A binder for this Mur ligase family protein from the Chryseobacterium group faced a mixed chemical problem. The site combined a strand offering backbone hydrogen bonds, a neighbouring helix bearing nonpolar side chains, and scattered charges. Covering such a surface means shielding its greasy parts without stranding its polar groups.

Target sequence: MKYTTQELAFFTNSELIGYPKMIVKNLAFDSRSIYSSKNTAFIAINSSKNSGEKYIESAIEKGIEVIIAEKKTSDNPQITWIIVKNSLQFLRQLAKYHLENSYIKSIGITGSNGKTILKEWLYQSLWNEYQTVKSPKSFNSQIGLPLSLLQINAKHELGIFEVGISKPNEMELQEEIFHPNIGVLTYIGST

Starting minibinder, 94 residues: MSDELVIIKLPLDNGNSMNDEFDKALSDAIVEVLREAKASGGEESDEDFVRAVLTRAKAALENAEIKPLPGENKEDLEEVREDILDQIDDYLDR

The predicted pose of the binder on its target:
Amino acid sequence: MKYTTQELAFFTNSELIGYPKMIVKNLAFDSRSIYSSKNTAFIAINSSKNSGEKYIESAIEKGIEVIIAEKKTSDNPQITWIIVKNSLQFLRQLAKYHLENSYIKSIGITGSNGKTILKEWLYQSLWNEYQTVKSPKSFNSQIGLPLSLLQINAKHELGIFEVGISKPNEMELQEEIFHPNIGVLTYIGST
Amino acid sequence: MSDELVIIKLPLDNGNSMNDEFDKALSDAIVEVLREAKASGGEESDEDFVRAVLTRAKAALENAEIKPLPGENKEDLEEVREDILDQIDDYLDR
């Protein structure tokens, strides 16, 4: 991915507080995994067990200058904020937009526990013939799939993505962001 | 084709050997189609790519030997195969 802070706010009609022309190439949702702050925005994702906002200060201490969050938690004038209604939905909408504006063949893999092995086999079979991007590890959740899609850049010809479907209605949620692009997707359903 | 995403519903909530066989047939078909396109220097439309992949995956699945794992029933696996093949045919007949 490569977007300005203004573009990120515009795509979801979100409030921008700070610098409109900062370049974002990567999103971090876990402050413990931040090894380089360059061109990285921290996204504070809230769950029933955790408030991602608790980790904003740690992300700033690691050099993050762009924060995507549901509320502003600091008056530090060096921080650019993108204030969103729901951080997970922002992430999912951004990934959908990014895929829709990418010129790539995309392949979705779902089904049994073997899908990570099949993804790696496809990658190993094709990487020297096609500029290929793939899901990291087993990134296939409501957070993992959007982050995998955001790895697409202009050089990629082929994308190989895992799609996780383990809960009721999860297939419909994944279809919202992994559509209308090209792909063949298997799905395990109760009916 | 207004929708380049094809979704094949696998008929059981948990994995079975026929779902695994289809995943393999699909992966093999994808590799074959992409290698042939590269070797010929051809460009394919997204629809042509999906049709070529599904056509090959269908042929492989039709010819697959059914080897039930412990706890599996051969007749149930045949029904899984037929359901997957019917979904592929529904797409190819569009």

All structures and changes in binding described here were predicted by computation, not measured. Each design was made from, and compared with, the best one so far, called the reference.

## Design 1: S27I

The substitution S27I, in the binder's first helix, decreased predicted affinity. Ser27 had rested against target Trp121 and Leu122, but the variant could not be placed reliably on the target. Despite these nonpolar neighbours, a side chain branching close to the backbone may have fitted poorly. The start remained the reference.

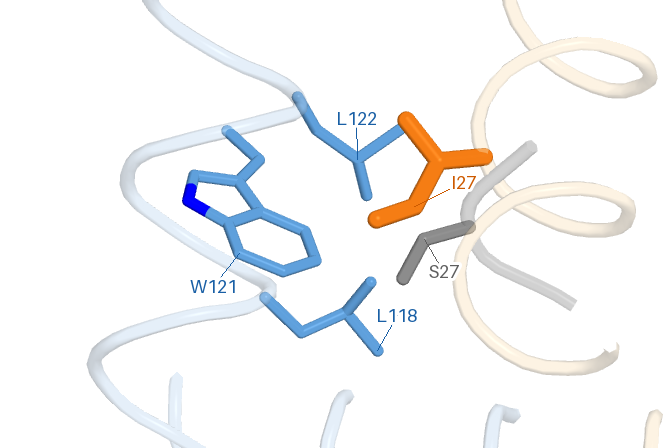
S27I beside target Leu118, Trp121 and Leu122, with the old side chain gray, the new one orange and target residues blue. Each close-up shows one of several predicted models, with close polar atoms joined by dashes; some don't hold up in repeat predictions, and the text doesn't count them.

## Design 2: D20Q

D20Q, earlier in the same helix, was predicted to be harmful and was dropped. Binder Asp20 had no consistent target partner, and the variant's binding position was uncertain, so contacts did not explain the result.

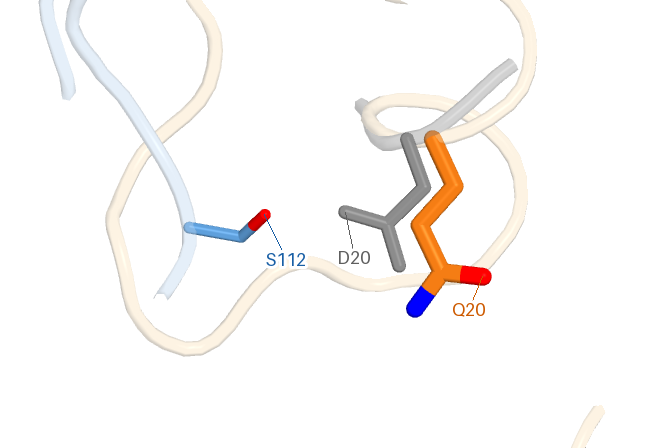
D20Q near target Ser112, with the variant laid onto the earlier design's pose.

## Design 3: E44L

The loop substitution E44L increased predicted affinity and gave a new reference. Binder Glu44 had only grazed target Lys105, whereas Leu44 hydrogen-bonded to it through its backbone. On the binder's strand, Ile8 and Leu10 gained backbone bonds to target Gly183 and Leu185, respectively, and binder Phe22 replaced Leu26 against target Val184. Because leucine's side chain cannot form hydrogen bonds, it probably acted through the loop's conformation.

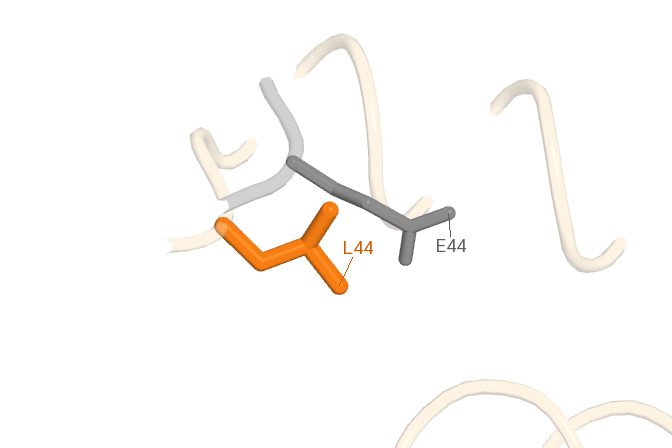
E44L, with no target residue close enough to be drawn.

## Design 4: L44W

At the same position, L44W produced a poorer predicted binder. Trp44 made only glancing contact with target Lys105, without the hydrogen bond. Binder Leu10 lost its bond to target Leu185, and binder Phe22 and Asp23 lost their packing against target Val184 and Lys115. The loop apparently accommodated leucine better than either a bulky ring or an acid, and Leu44 stayed.

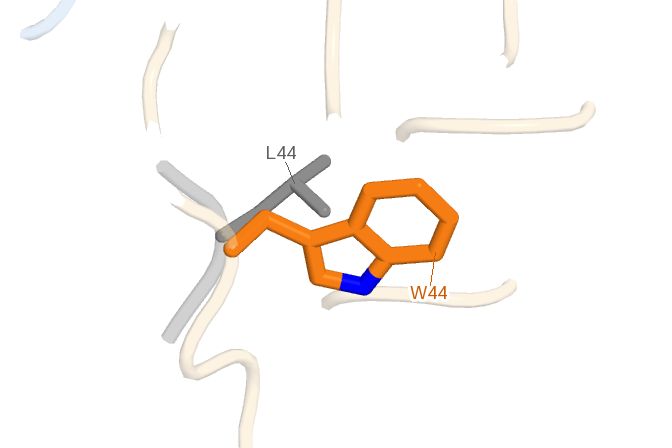
L44W, with the old binder laid onto the new pose and no target residue near enough to show.

## Design 5: L12N and S27H

Together, L12N and S27H were predicted to be helpful, and both were carried forward. Binder His27 kept serine's contacts with target Trp121 and Leu122 while adding hydrogen bonds to Trp121 and Ser125, as suits a ring that can both pack and bond. Binder Lys24 also replaced Val31 against that tryptophan. In the loop after the binder's strand, Asn12 preserved a backbone bond to target Tyr187 but gave up leucine's contact with Ile188. Histidine seemed the likelier contributor, although this design could not separate the two.

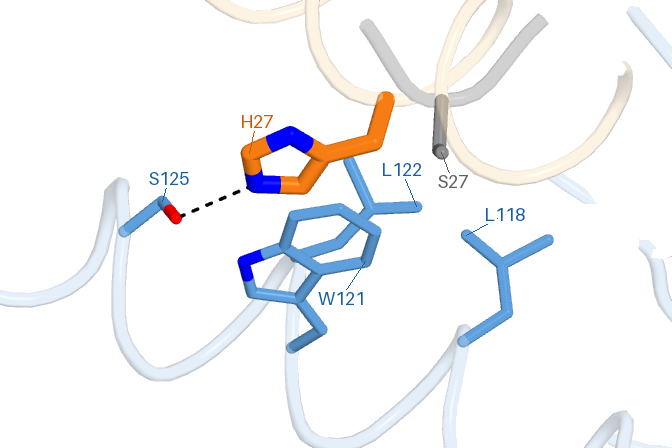
S27H among target Leu118, Trp121, Leu122 and Ser125.

## Design 6: L5Q and L10Y

Combining L5Q and L10Y left predicted affinity about the same, and neither was kept. In the binder's opening loop, Gln5 lay against target His179, as leucine had. On its strand, Tyr10 retained the backbone bonds to target Leu185 and Tyr187 and the contact with Val184, and also reached Lys115. Binder Glu4 and Val6 gained bonds to target Asn181, but binder Phe22 left target Val184, so gains and losses may have cancelled.

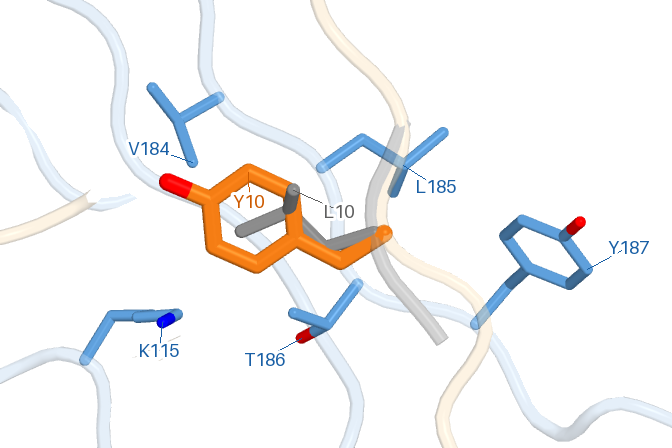
L10Y with target Lys115 and Val184 through Tyr187.

## Design 7: L5H

L5H alone gave a better predicted binder, which became the reference. His5 touched the same target residue as leucine, His179, and the gains appeared nearby. Binder Val6 added a backbone bond to target Asn181 and packed against Ile182, while binder Leu10 met target Thr186. Histidine may have helped seat the strand. However, the same Val6 contacts had appeared in design 6 without a net benefit, so they were at most a partial explanation.

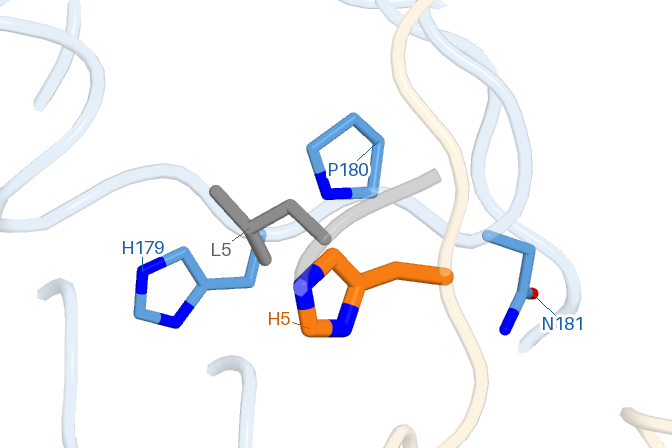
L5H beside target His179, Pro180 and Asn181, with the old binder laid onto the new pose.

## Design 8: R35K

R35K, in the first helix, was predicted to be harmless but offered no advantage. Binder Lys35 kept the salt bridge to target Glu129, lost arginine's hydrogen bond to the Ser125 backbone and gained contact with Leu126. Binder Lys38 also formed a salt bridge with target Glu157. Either positive side chain seemed adequate, and the reference retained Arg35.

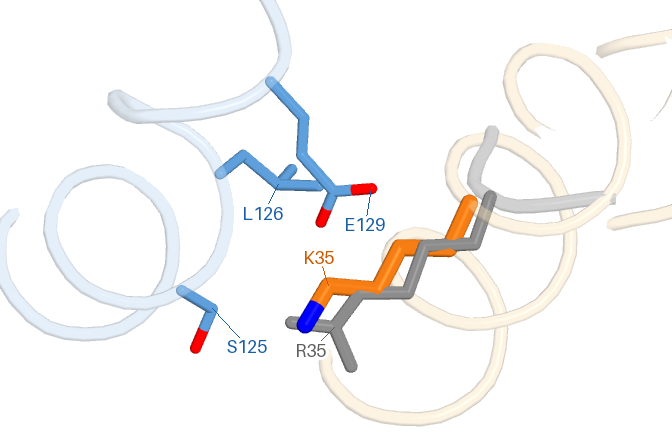
R35K with target Ser125, Leu126 and Glu129.

## Design 9: I8Y

With the strand substitution I8Y, predicted affinity decreased sharply. Binder Ile8 had made backbone bonds to target Gly183 and Leu185, whereas Tyr8 merely brushed Leu185. The binder shifted, and its Val6 and Ile7 lost contacts too. The large ring probably could not fit while the backbones remained paired, so a side chain could disrupt bonds it never made itself. Ile8 was retained.

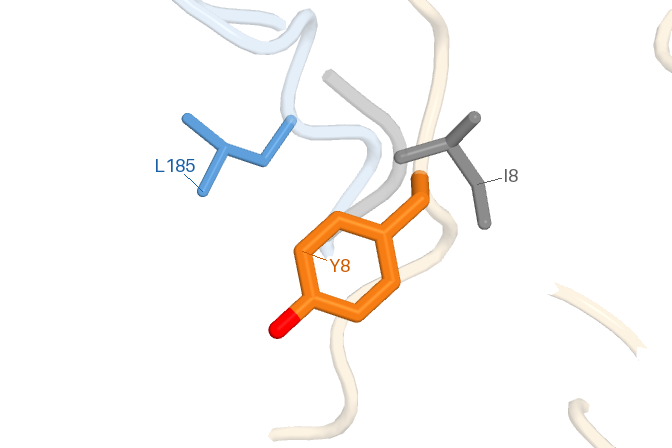
I8Y near target Leu185, with the old binder laid onto the new pose.

## Design 10: V6E and A37V

The pair V6E and A37V was predicted to be very harmful and was discarded. Binder Val6 had bonded to the backbone of target Asn181 and Gly183 and packed against Ile182. Glu6 held no lasting contact, and its neighbours His5 and Ile7 lost target His179 and Glu175. In the first helix, Val37 lost alanine's faint contact with target Tyr130. A charge at a nonpolar strand position was the more plausible cause, though neither substitution was tested alone.

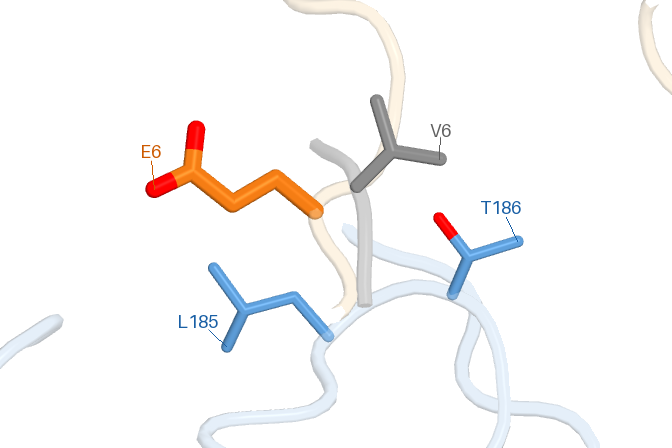
V6E with target Leu185 and Thr186, the old binder laid onto the new pose.

## Design 11: I7M and L34N

I7M with L34N yielded a far poorer predicted binder, with no dependable placement on the target. On the binder's strand, Ile7 had contacted target Glu175, Gly183 and Leu185. On its first helix, Leu34 had nestled among target Leu126, Tyr130 and Leu158. Methionine favors strands less than isoleucine, and asparagine is too polar for a greasy patch, so either could have been responsible. The reference stood.

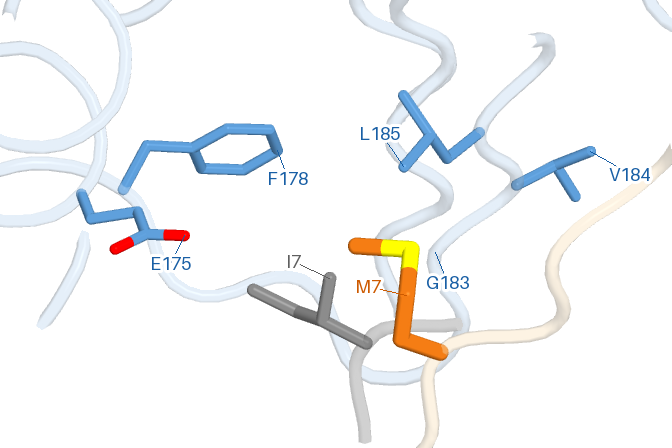
I7M with target Glu175, Phe178 and Gly183 through Leu185.

## Design 12: S45K and V50F

Introducing S45K and V50F greatly decreased predicted affinity, and both were rejected. In the binder's second helix, Val50 had sat against target Asn181 and Ile182. Phe50 instead lay along Gly183 to Leu185, the binder moved, and its Val6 lost both backbone bonds. The ring may have competed for the target strand. However, binder Lys45 also lost serine's slight contact with target Lys105, possibly through charge repulsion.

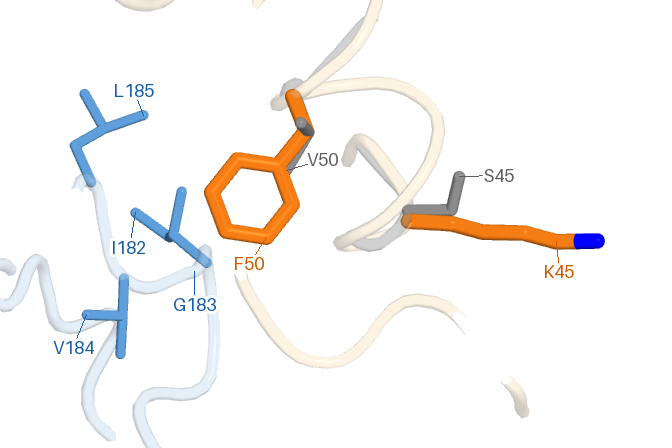
V50F and S45K with target Ile182 through Leu185, the old binder laid onto the new pose.

## Design 13: N12H and F22Y

N12H and F22Y were jointly predicted to be harmful and were not adopted. Binder His12 lost the backbone bond to target Tyr187 that both leucine and asparagine had supported. In the first helix, Tyr22 still met target Val184. The lost bond suggested a cause, but a cost for burying tyrosine's hydroxyl could not be excluded.

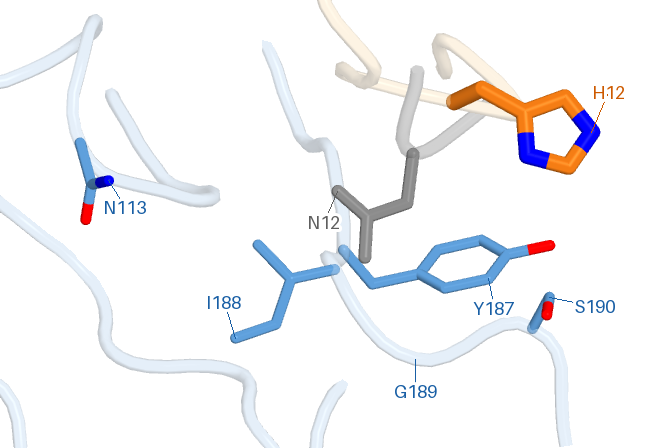
N12H with target Asn113 and Tyr187 through Ser190.

## Design 14: N19Q

After N19Q, in the first helix, predicted affinity was essentially unchanged. Both amides only skimmed target Lys115, so the extra methylene probably had little to act on. Small contact changes around target Thr186 and Tyr187 brought no net benefit, and the reference kept Asn19.

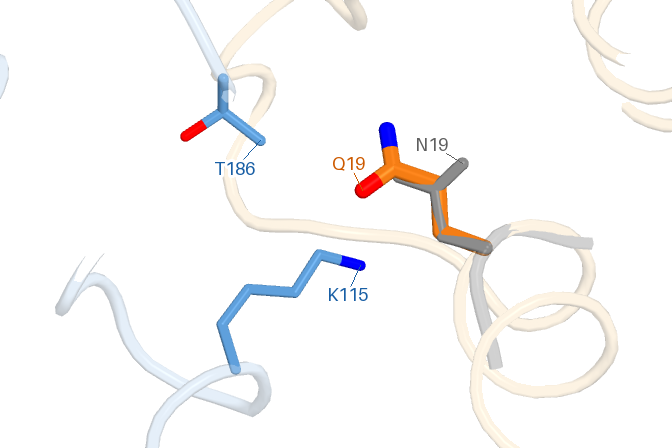
N19Q near target Lys115 and Thr186.

## Design 15: H27V

H27V made a much poorer predicted binder and was set aside. Val27 still touched target Trp121 but lost Leu122 and the hydrogen bonds to Trp121 and Ser125. The binder shifted, and its strand lost contacts at Val6 and Ile7. Together with S27I, this suggested that the position favored a side chain able to hydrogen-bond over a branched nonpolar one.

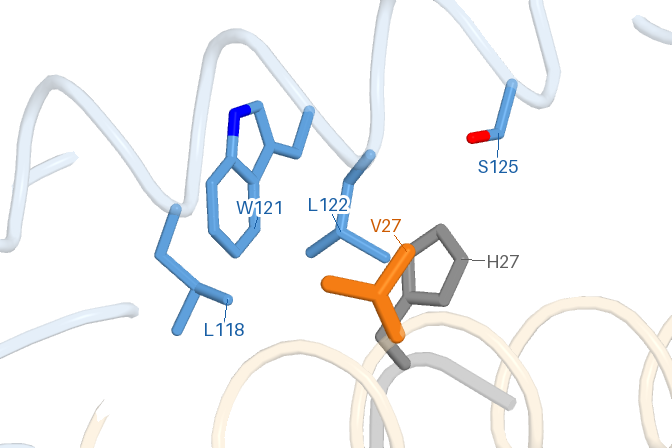
H27V among target Leu118, Trp121, Leu122 and Ser125.

## What the predictions favored

The best overall was design 7, a far better predicted binder than the start, with a confidently modelled interface. It carried L5H, L12N, S27H and E44L.

Final sequence: MSDEHVIIKLPNDNGNSMNDEFDKALHDAIVEVLREAKASGGELSDEDFVRAVLTRAKAALENAEIKPLPGENKEDLEEVREDILDQIDDYLDR

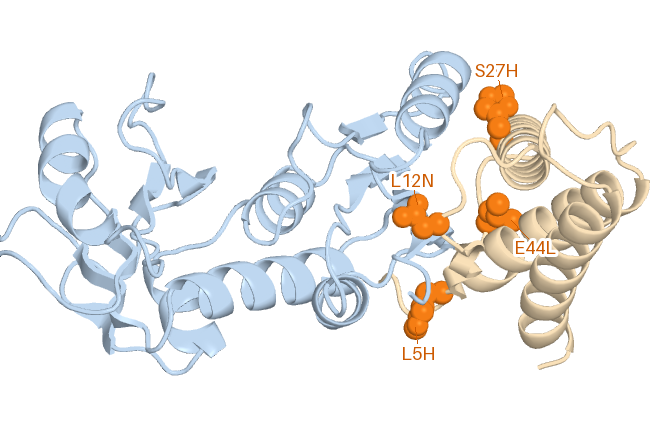
The final complex, with the target pale blue, the binder pale orange and side chains differing from the start as orange spheres.

The predictions favored a binder strand paired with target Asn181 through Tyr187, with aliphatic side chains at binder positions 6, 7, 8 and 10, flanked by His5 and Asn12. Tyrosine appeared tolerable at position 10. On the binder's first helix, they favored histidine at 27 against target Trp121 and Ser125, nonpolar Leu34 against target Leu126, Tyr130 and Leu158, and either arginine or lysine at 35 beside target Glu129. Leucine suited binder loop position 44, and compact Val50 covered target Ile182.

The clearest things to avoid in the binder were branched nonpolar residues at 27 and large aromatic rings at 8 or 44. Evidence from paired substitutions also argued, less certainly, against a negative charge at 6, methionine at 7, histidine at 12, a polar residue at 34 and added bulk at 50.